# Varying an antibody Fv against a DUF488 family protein

The Fv covered a mixed surface of its target, a DUF488 family protein. One part was a helix running from exposed glutamates to a histidine and leucines, and beside it lay a loop with both hydrophobic and acidic side chains.

Target: MPTTPAPAPDVRVRRVYEPPSPGDGTRVLVDRLWPRGLAKADAHIDVWPKALCPSTELRHWFHGPGQGDYEEFRRRYEAELAAPEAAEALDHLRTLAETGPLTLLTATRHPETSHTTVLREELTG

Starting Fv: VH: QVQLQQSGPRLVRPSQTLSLTCAISGDSVNGKLRVWSWIRQSPSRGLEWLGRTYPLLPGKNDYAVSVKSRITVNPDTSRNQFTLQLNSVTPEDTALYYCARLLFGFTVPVKDPNAYWGQGTLVTVSS VL: QSALTQPASVSGSPGQSITISCTGTSSNIGNYDYVNWYQQHPDKAPKVLLYEVSERASGVSSRFSGSKSGNTASLTISGLQAEDQADYHCSSFASGSQVVFGGGTKLTVL

Predicted complex (target, then binder):
Amino acid sequence: MPTTPAPAPDVRVRRVYEPPSPGDGTRVLVDRLWPRGLAKADAHIDVWPKALCPSTELRHWFHGPGQGDYEEFRRRYEAELAAPEAAEALDHLRTLAETGPLTLLTATRHPETSHTTVLREELTG
Amino acid sequence: QVQLQQSGPRLVRPSQTLSLTCAISGDSVNGKLRVWSWIRQSPSRGLEWLGRTYPLLPGKNDYAVSVKSRITVNPDTSRNQFTLQLNSVTPEDTALYYCARLLFGFTVPVKDPNAYWGQGTLVTVSS
Amino acid sequence: QSALTQPASVSGSPGQSITISCTGTSSNIGNYDYVNWYQQHPDKAPKVLLYEVSERASGVSSRFSGSKSGNTASLTISGLQAEDQADYHCSSFASGSQVVFGGGTKLTVL
């Protein structure tokens, strides 16, 4: 057992279309839909935990005619992540992050106002 | 190609412990997000899930309610295998036992979305 | 006694479509989208056909499709072939981190 404090988790967010980097560690797709134009054989994606992706209902609400608010999106999404299957997936990813980098991959153009910000906080908090 | 090879005794006396081993080739027992399961099948109960182990999350195993007090499933990284121990067996534990890597939502691999089962071990519990 | 209910047997003729039902409760199929379907030929281990209700496992023919509504999941086999004659099992994730199976359905191809 190490005698130093536990290392800070190294959790990164990248667009899925950027070339893989050797430092990416475990590459985790966190979008519900597979990225258009990207063959699975070429993607270098280790896992696709759909339980961690926002539900179809939440995505429709956020992007729908009512113009969903991001802070309300965060609250609802955090509630979805508390479901047993999502919580188990998060626990597995937290354990992997203790032993090496994790890279969260998304097709979204604006990760700073997306579900990936919430996930990174859950994995590093 | 992922293959699961089972071994263990085929006859166990009542009150003893049933021990089975599942050796893995083409995959690592402690691979990323791997979950390994034991299932049994009998004419009276059909397929029955017994439990699973999360090699990267020790202490977080899940066991079927019906056997929870008697079962242990352990990974063995050094031999690339996992085991089943079922204590205090009775004739009602007579069944065909399978090890498996089942498809499970948070552990489905992108490259190989498939389940893999061992060949099965028929275990008879009798005097 | 199985937690998920399947018909004991179904039959069909080559070329037809058949559907096998799998009925549970809100503690399994109703609240979780983790339903798997397995095909089992005599003296063989089960082989996964579908996972997550409707996703086909690697190498599985598009003749196999799945859906669910409420507490009931369904496996549909279109273009029935002689080699489809087998036992079919459903399974679901269930509350308390459990996995439950149906009792199995024997499909006969006439």

Binder residues carry H: (heavy) or L: (light) and are numbered sequentially along each chain, while unprefixed residues, such as histidine H92, are the target's. Every structure and effect on binding here came from computation rather than experiment. Each variant was made from and compared with the reference, the best design up to that point.

## 1. L:E52->A

In CDR-L2, L:E52 formed a salt bridge with K50. The alanine variant ranked far worse, and the starting Fv remained the reference. No reliable pose emerged, so the cause was uncertain, though losing the charge pair was a plausible one.

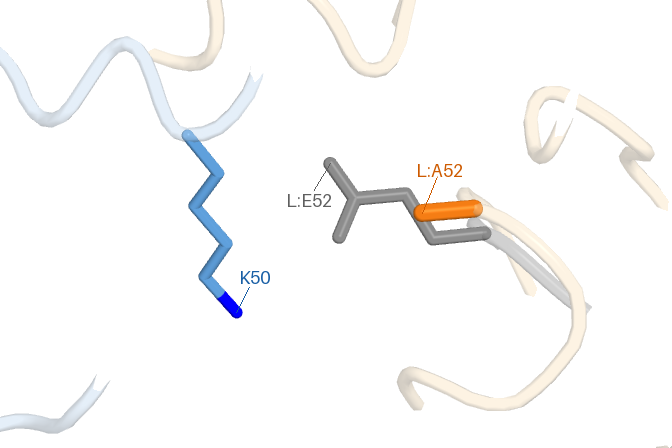
L:E52->A beside K50, with the old side chain gray, the new one orange and the target residue blue. These views use one predicted model apiece and draw its polar contacts as dashes; the text goes by what most predictions agree on, which may be fewer bonds.

## 2. H:T107->F

H:T107 in CDR-H3 had no consistent contact with the target. With phenylalanine, the Fv was predicted to bind more tightly and became the reference. The new ring packed against H92, probably bridging a gap that threonine could not span.

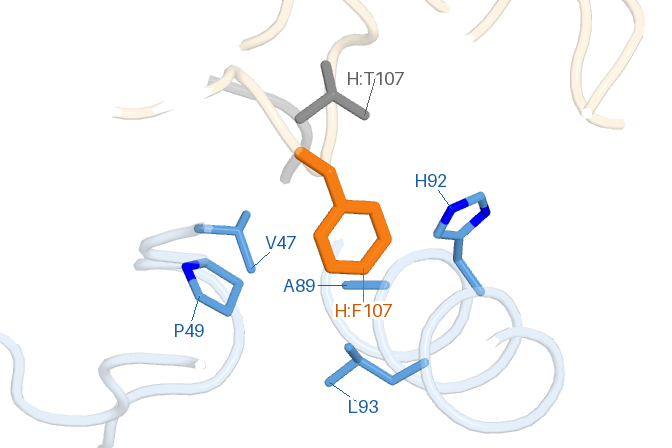
H:T107->F with V47, P49, A89, H92 and L93.

## 3. H:L56->S

H:L56 in CDR-H2 only grazed T99. Serine left predicted binding about the same and was not kept. It brushed L96 and T99, suggesting that one marginal contributor had replaced another.

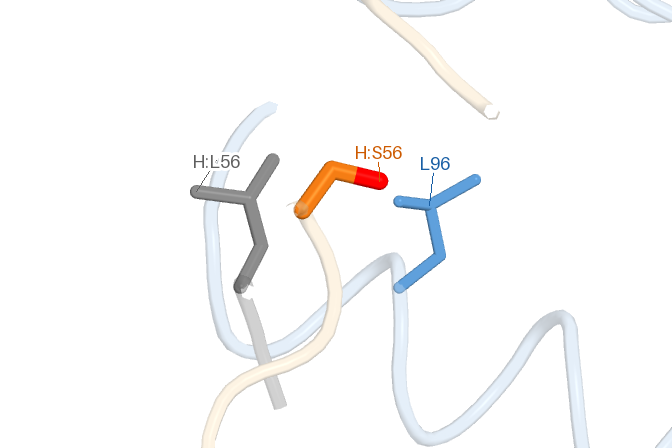
H:L56->S near L96.

## 4. L:F93->Y

L:F93 in CDR-L3 rested against E88. Tyrosine was predicted to boost binding, and the edit was carried forward. It preserved the packing and added a hydrogen bond to E88, so the gain likely came from offering the carboxylate a donor.

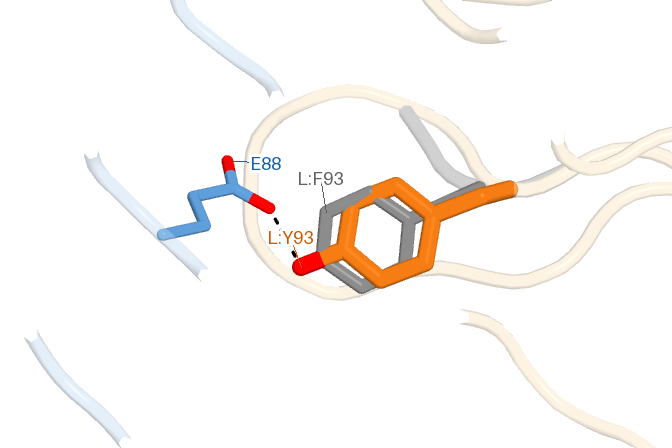
L:F93->Y beside E88.

## 5. H:L33->N

H:L33 in CDR-H1 packed against D46, V47 and L96. The asparagine variant was a far poorer predicted binder and was dropped. Of those partners it kept only V47, while H:K32 lost its hydrogen bond to the G25 backbone and H:V110 lost contact with V47. A polar amide probably suited this partly hydrophobic spot badly and unsettled nearby contacts.

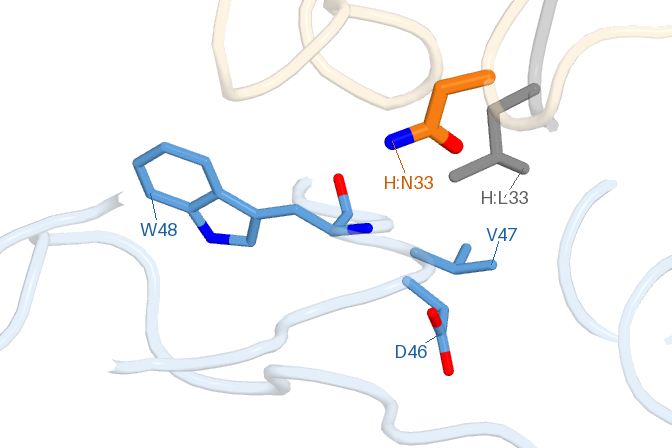
H:L33->N with D46, V47 and W48, the old binder overlaid on the new pose.

## 6. H:F107->S

Serine replaced the ring that lay against H92. This variant ranked far worse, so phenylalanine stayed. Serine made no lasting contact, H:F106 lost V47 and P49, and H:L33 lost D46. Although H:Y54 and H:L57 picked up H92, H:D62 came close to the like-charged E88. The ring seemed to support the surrounding interface as well as its own contact.

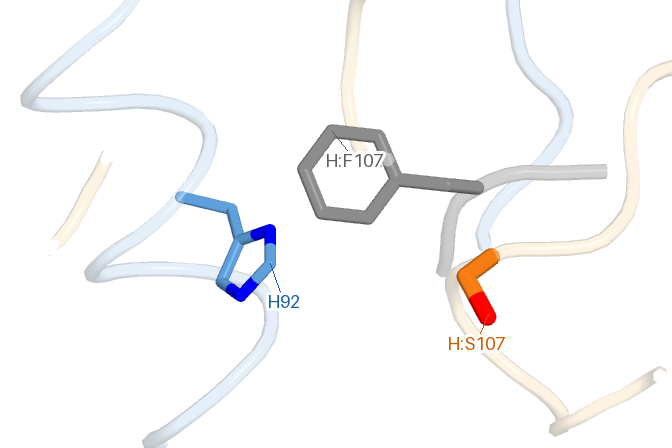
H:F107->S beside H92.

## 7. H:V110->S

H:V110 in CDR-H3 nestled among W34, K40, I45 and V47. With serine, the Fv was expected to be a much weaker binder, and the reference stood. The variant could not be placed with confidence, but a small polar group would presumably fill this largely hydrophobic site poorly.

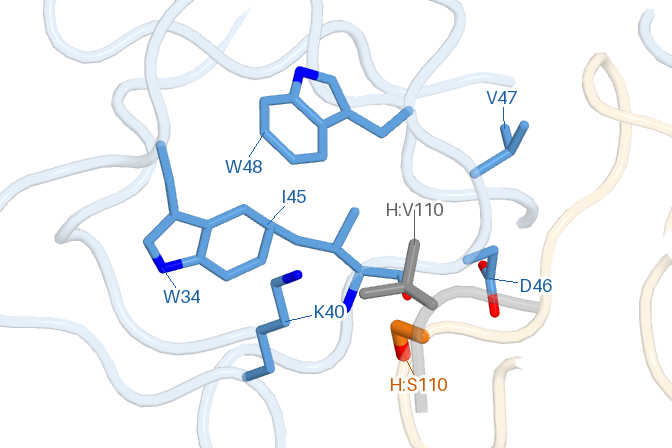
H:V110->S overlaid on the reference pose, with W34, K40, I45, D46, V47 and W48.

## 8. H:K32->S

H:K32 in CDR-H1 packed against D46, formed a salt bridge with it and hydrogen-bonded to the G25 backbone. Serine was predicted to diminish binding and was not adopted. It found no stable partner, and H:F106 lost V47 and L96. Both the reach and the positive charge of lysine probably mattered.

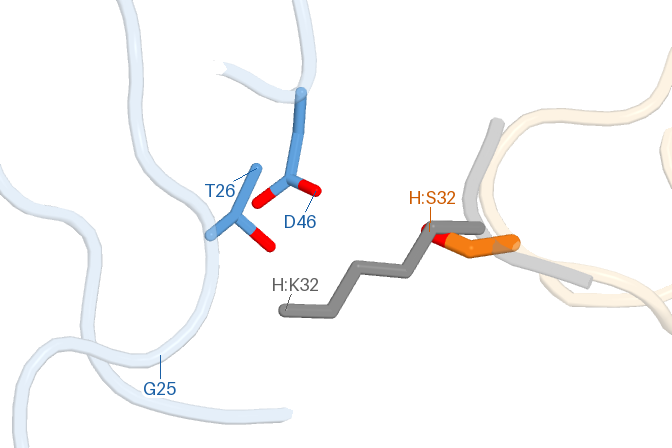
H:K32->S with G25, T26 and D46.

## 9. H:L33->P

Proline replaced the leucine touching D46, V47 and L96. The variant ranked worse, and leucine was retained. Proline kept D46 and V47 but missed L96, and H:K32 lost both its salt bridge and its hydrogen bond. The constrained backbone may have shifted that neighboring lysine.

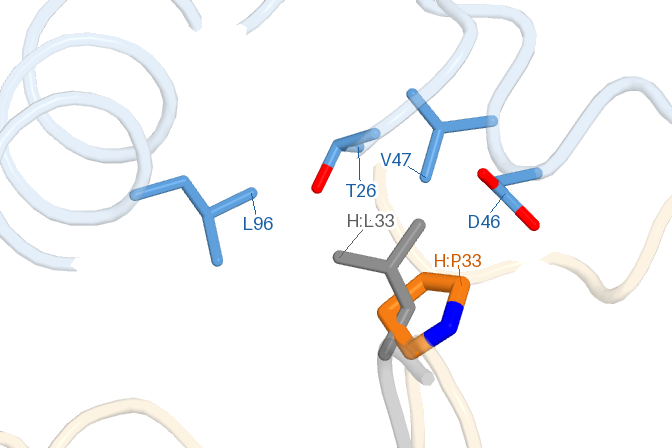
H:L33->P with T26, D46, V47 and L96.

## 10. H:V110->A

This edit shortened the valine that contacted W34, K40, I45 and V47. The result was predicted to bind far more weakly and was set aside. Alanine only skimmed I45 and D46, and H:K111 came away from A41. Being nonpolar was apparently insufficient without the volume to fill the site.

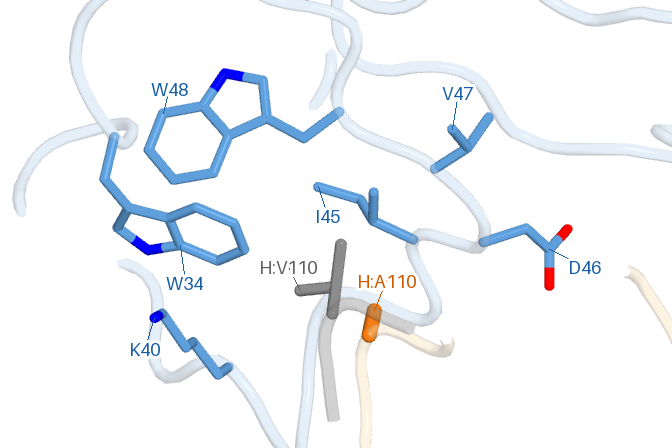
H:V110->A with W34, K40, I45, D46, V47 and W48.

## 11. H:L56->F

Phenylalanine replaced the leucine that lightly touched T99. This variant ranked far better and became the reference. The ring packed against L96, while H:L33 lost V47 and L96, and H:L57 also lost L96. An aromatic face may have covered that leucine more effectively, although this exchange of contacts did not fully explain the size of the gain.

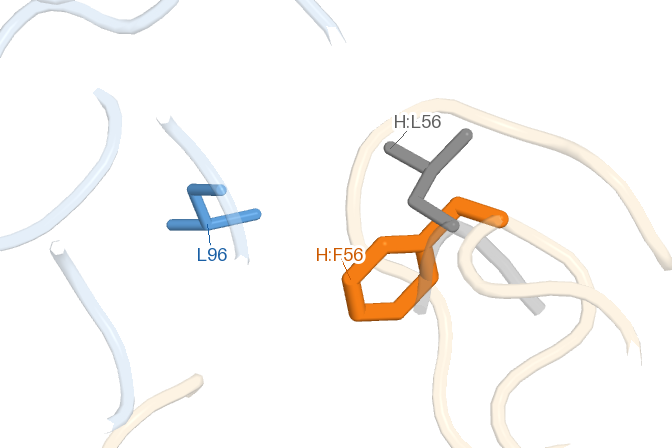
H:L56->F beside L96.

## 12. H:K111->D

H:K111 in CDR-H3 leaned on A41. Reversing its charge made little difference to predicted binding, and the reference kept lysine. Aspartate made only glancing contact with K40, which suggested that neither the charge nor the A41 contact counted for much.

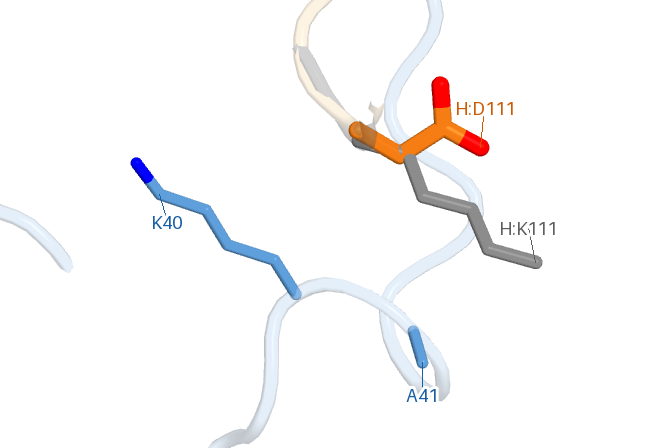
H:K111->D near K40 and A41.

## 13. L:Y93->H

L:Y93 both packed against E88 and hydrogen-bonded to it. The histidine variant ranked about level, so tyrosine stayed. Histidine reproduced both interactions, consistent with a preference for a ring that can donate a hydrogen bond, which phenylalanine could not.

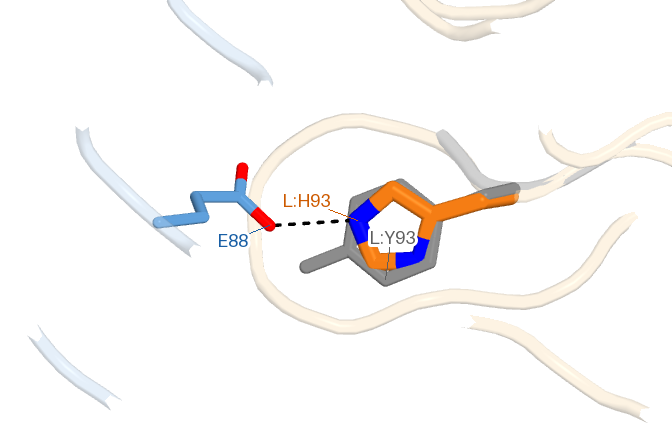
L:Y93->H beside E88.

## 14. H:F56->P

Proline took the place of the ring covering L96. It gave a much poorer predicted binder and was discarded. Proline merely brushed T99, and although H:L33 regained V47 and L96, H:K32 lost its bond to G25. Losing the aromatic packing was the likely cost, perhaps compounded by a change in loop shape.

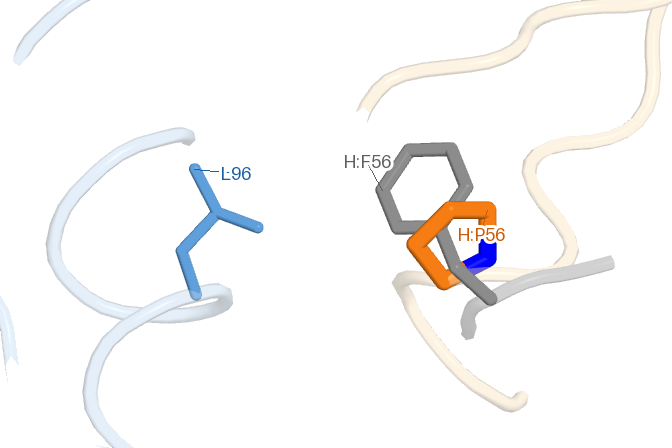
H:F56->P near L96.

## 15. L:Y32->R

L:Y32 in CDR-L1 lay across P84, E85 and E88 and hydrogen-bonded to E88. With arginine, the Fv was predicted to bind more weakly, leaving the reference unchanged. Salt bridges formed with E85 and E88, but L:N31 lost P84 and L:Y93 lost both its packing and its hydrogen bond with E88. Charge pairs, often worth little when exposed to water, apparently did not repay those losses.

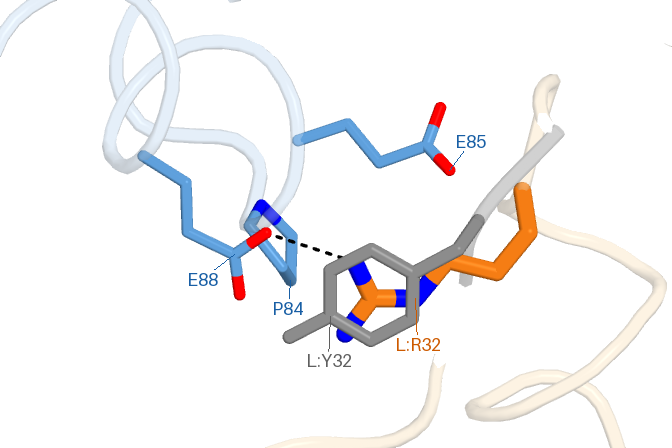
L:Y32->R with P84, E85 and E88.

## 16. H:V110->Y

Tyrosine replaced the valine seated among W34, K40, I45 and V47. The variant ranked worse, and valine was kept. The ring packed against V47 and W48 but gave up W34, K40 and I45, probably because it was too large to sit where valine had.

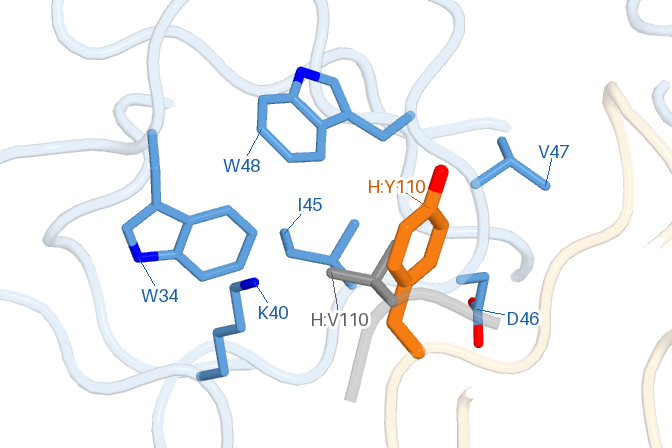
H:V110->Y with W34, K40, I45, D46, V47 and W48.

## 17. H:F107->V

In this reference, H:F107 contacted both H92 and L96. Valine was predicted to diminish binding sharply and was not retained. It only grazed V47 and H92. Elsewhere, H:K32 lost its bond to G25, L:N31 lost P84, and L:D33 lost a backbone hydrogen bond with E85. Like threonine and serine, valine seemed too short to do the ring's job.

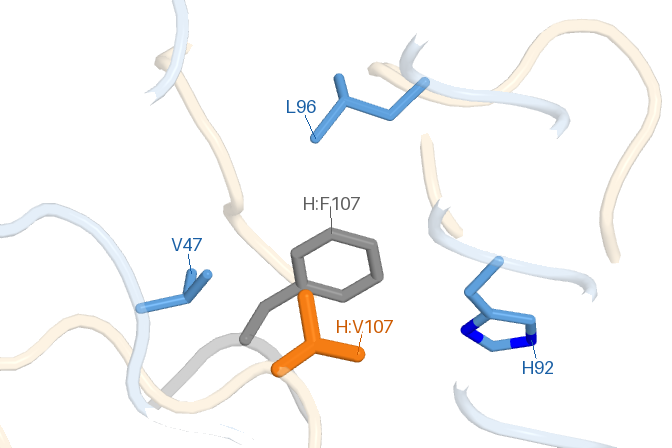
H:F107->V with V47, H92 and L96.

## The best design and what the predictions favored

Variant 11 was the best overall. It carried H:L56->F/H:T107->F/L:F93->Y, ranked far better than the start and had a confidently predicted interface.

Final Fv: VH: QVQLQQSGPRLVRPSQTLSLTCAISGDSVNGKLRVWSWIRQSPSRGLEWLGRTYPFLPGKNDYAVSVKSRITVNPDTSRNQFTLQLNSVTPEDTALYYCARLLFGFFVPVKDPNAYWGQGTLVTVSS VL: QSALTQPASVSGSPGQSITISCTGTSSNIGNYDYVNWYQQHPDKAPKVLLYEVSERASGVSSRFSGSKSGNTASLTISGLQAEDQADYHCSSYASGSQVVFGGGTKLTVL

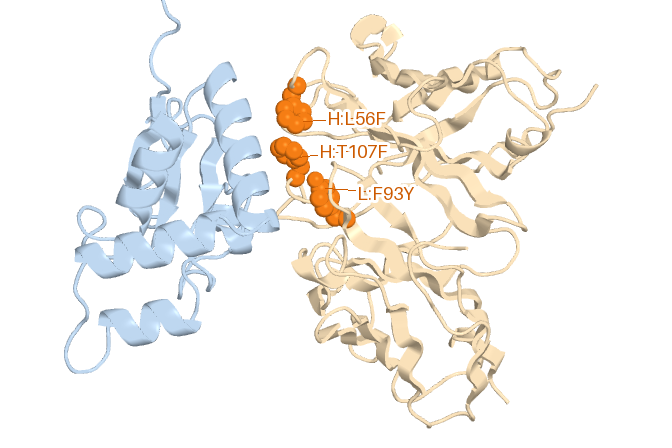
The final complex, with the target pale blue, the binder pale orange and side chains that differ from the start as orange spheres.

Along the target helix, the predictions favored rings. Phenylalanines at H:56 and H:107 covered L96 and H92, next to H:F106, which spanned helix and loop but was never varied. At the acidic end, they favored tyrosine at L:32 and tyrosine or histidine at L:93, each combining packing with a hydrogen bond to E88.

Around the target loop, they favored a medium-sized hydrophobic residue, valine, at H:110 and leucine at H:33, flanked by charge pairs from H:K32 to D46 and from L:E52 to K50. H:111 tolerated a charge reversal.

The edits to avoid, by these predictions, were removing either salt bridge, putting short side chains at H:107, shrinking or greatly enlarging H:110, placing asparagine at H:33 or proline at H:33 or H:56, and trading the L:32 ring for arginine, however well its charge appeared to match.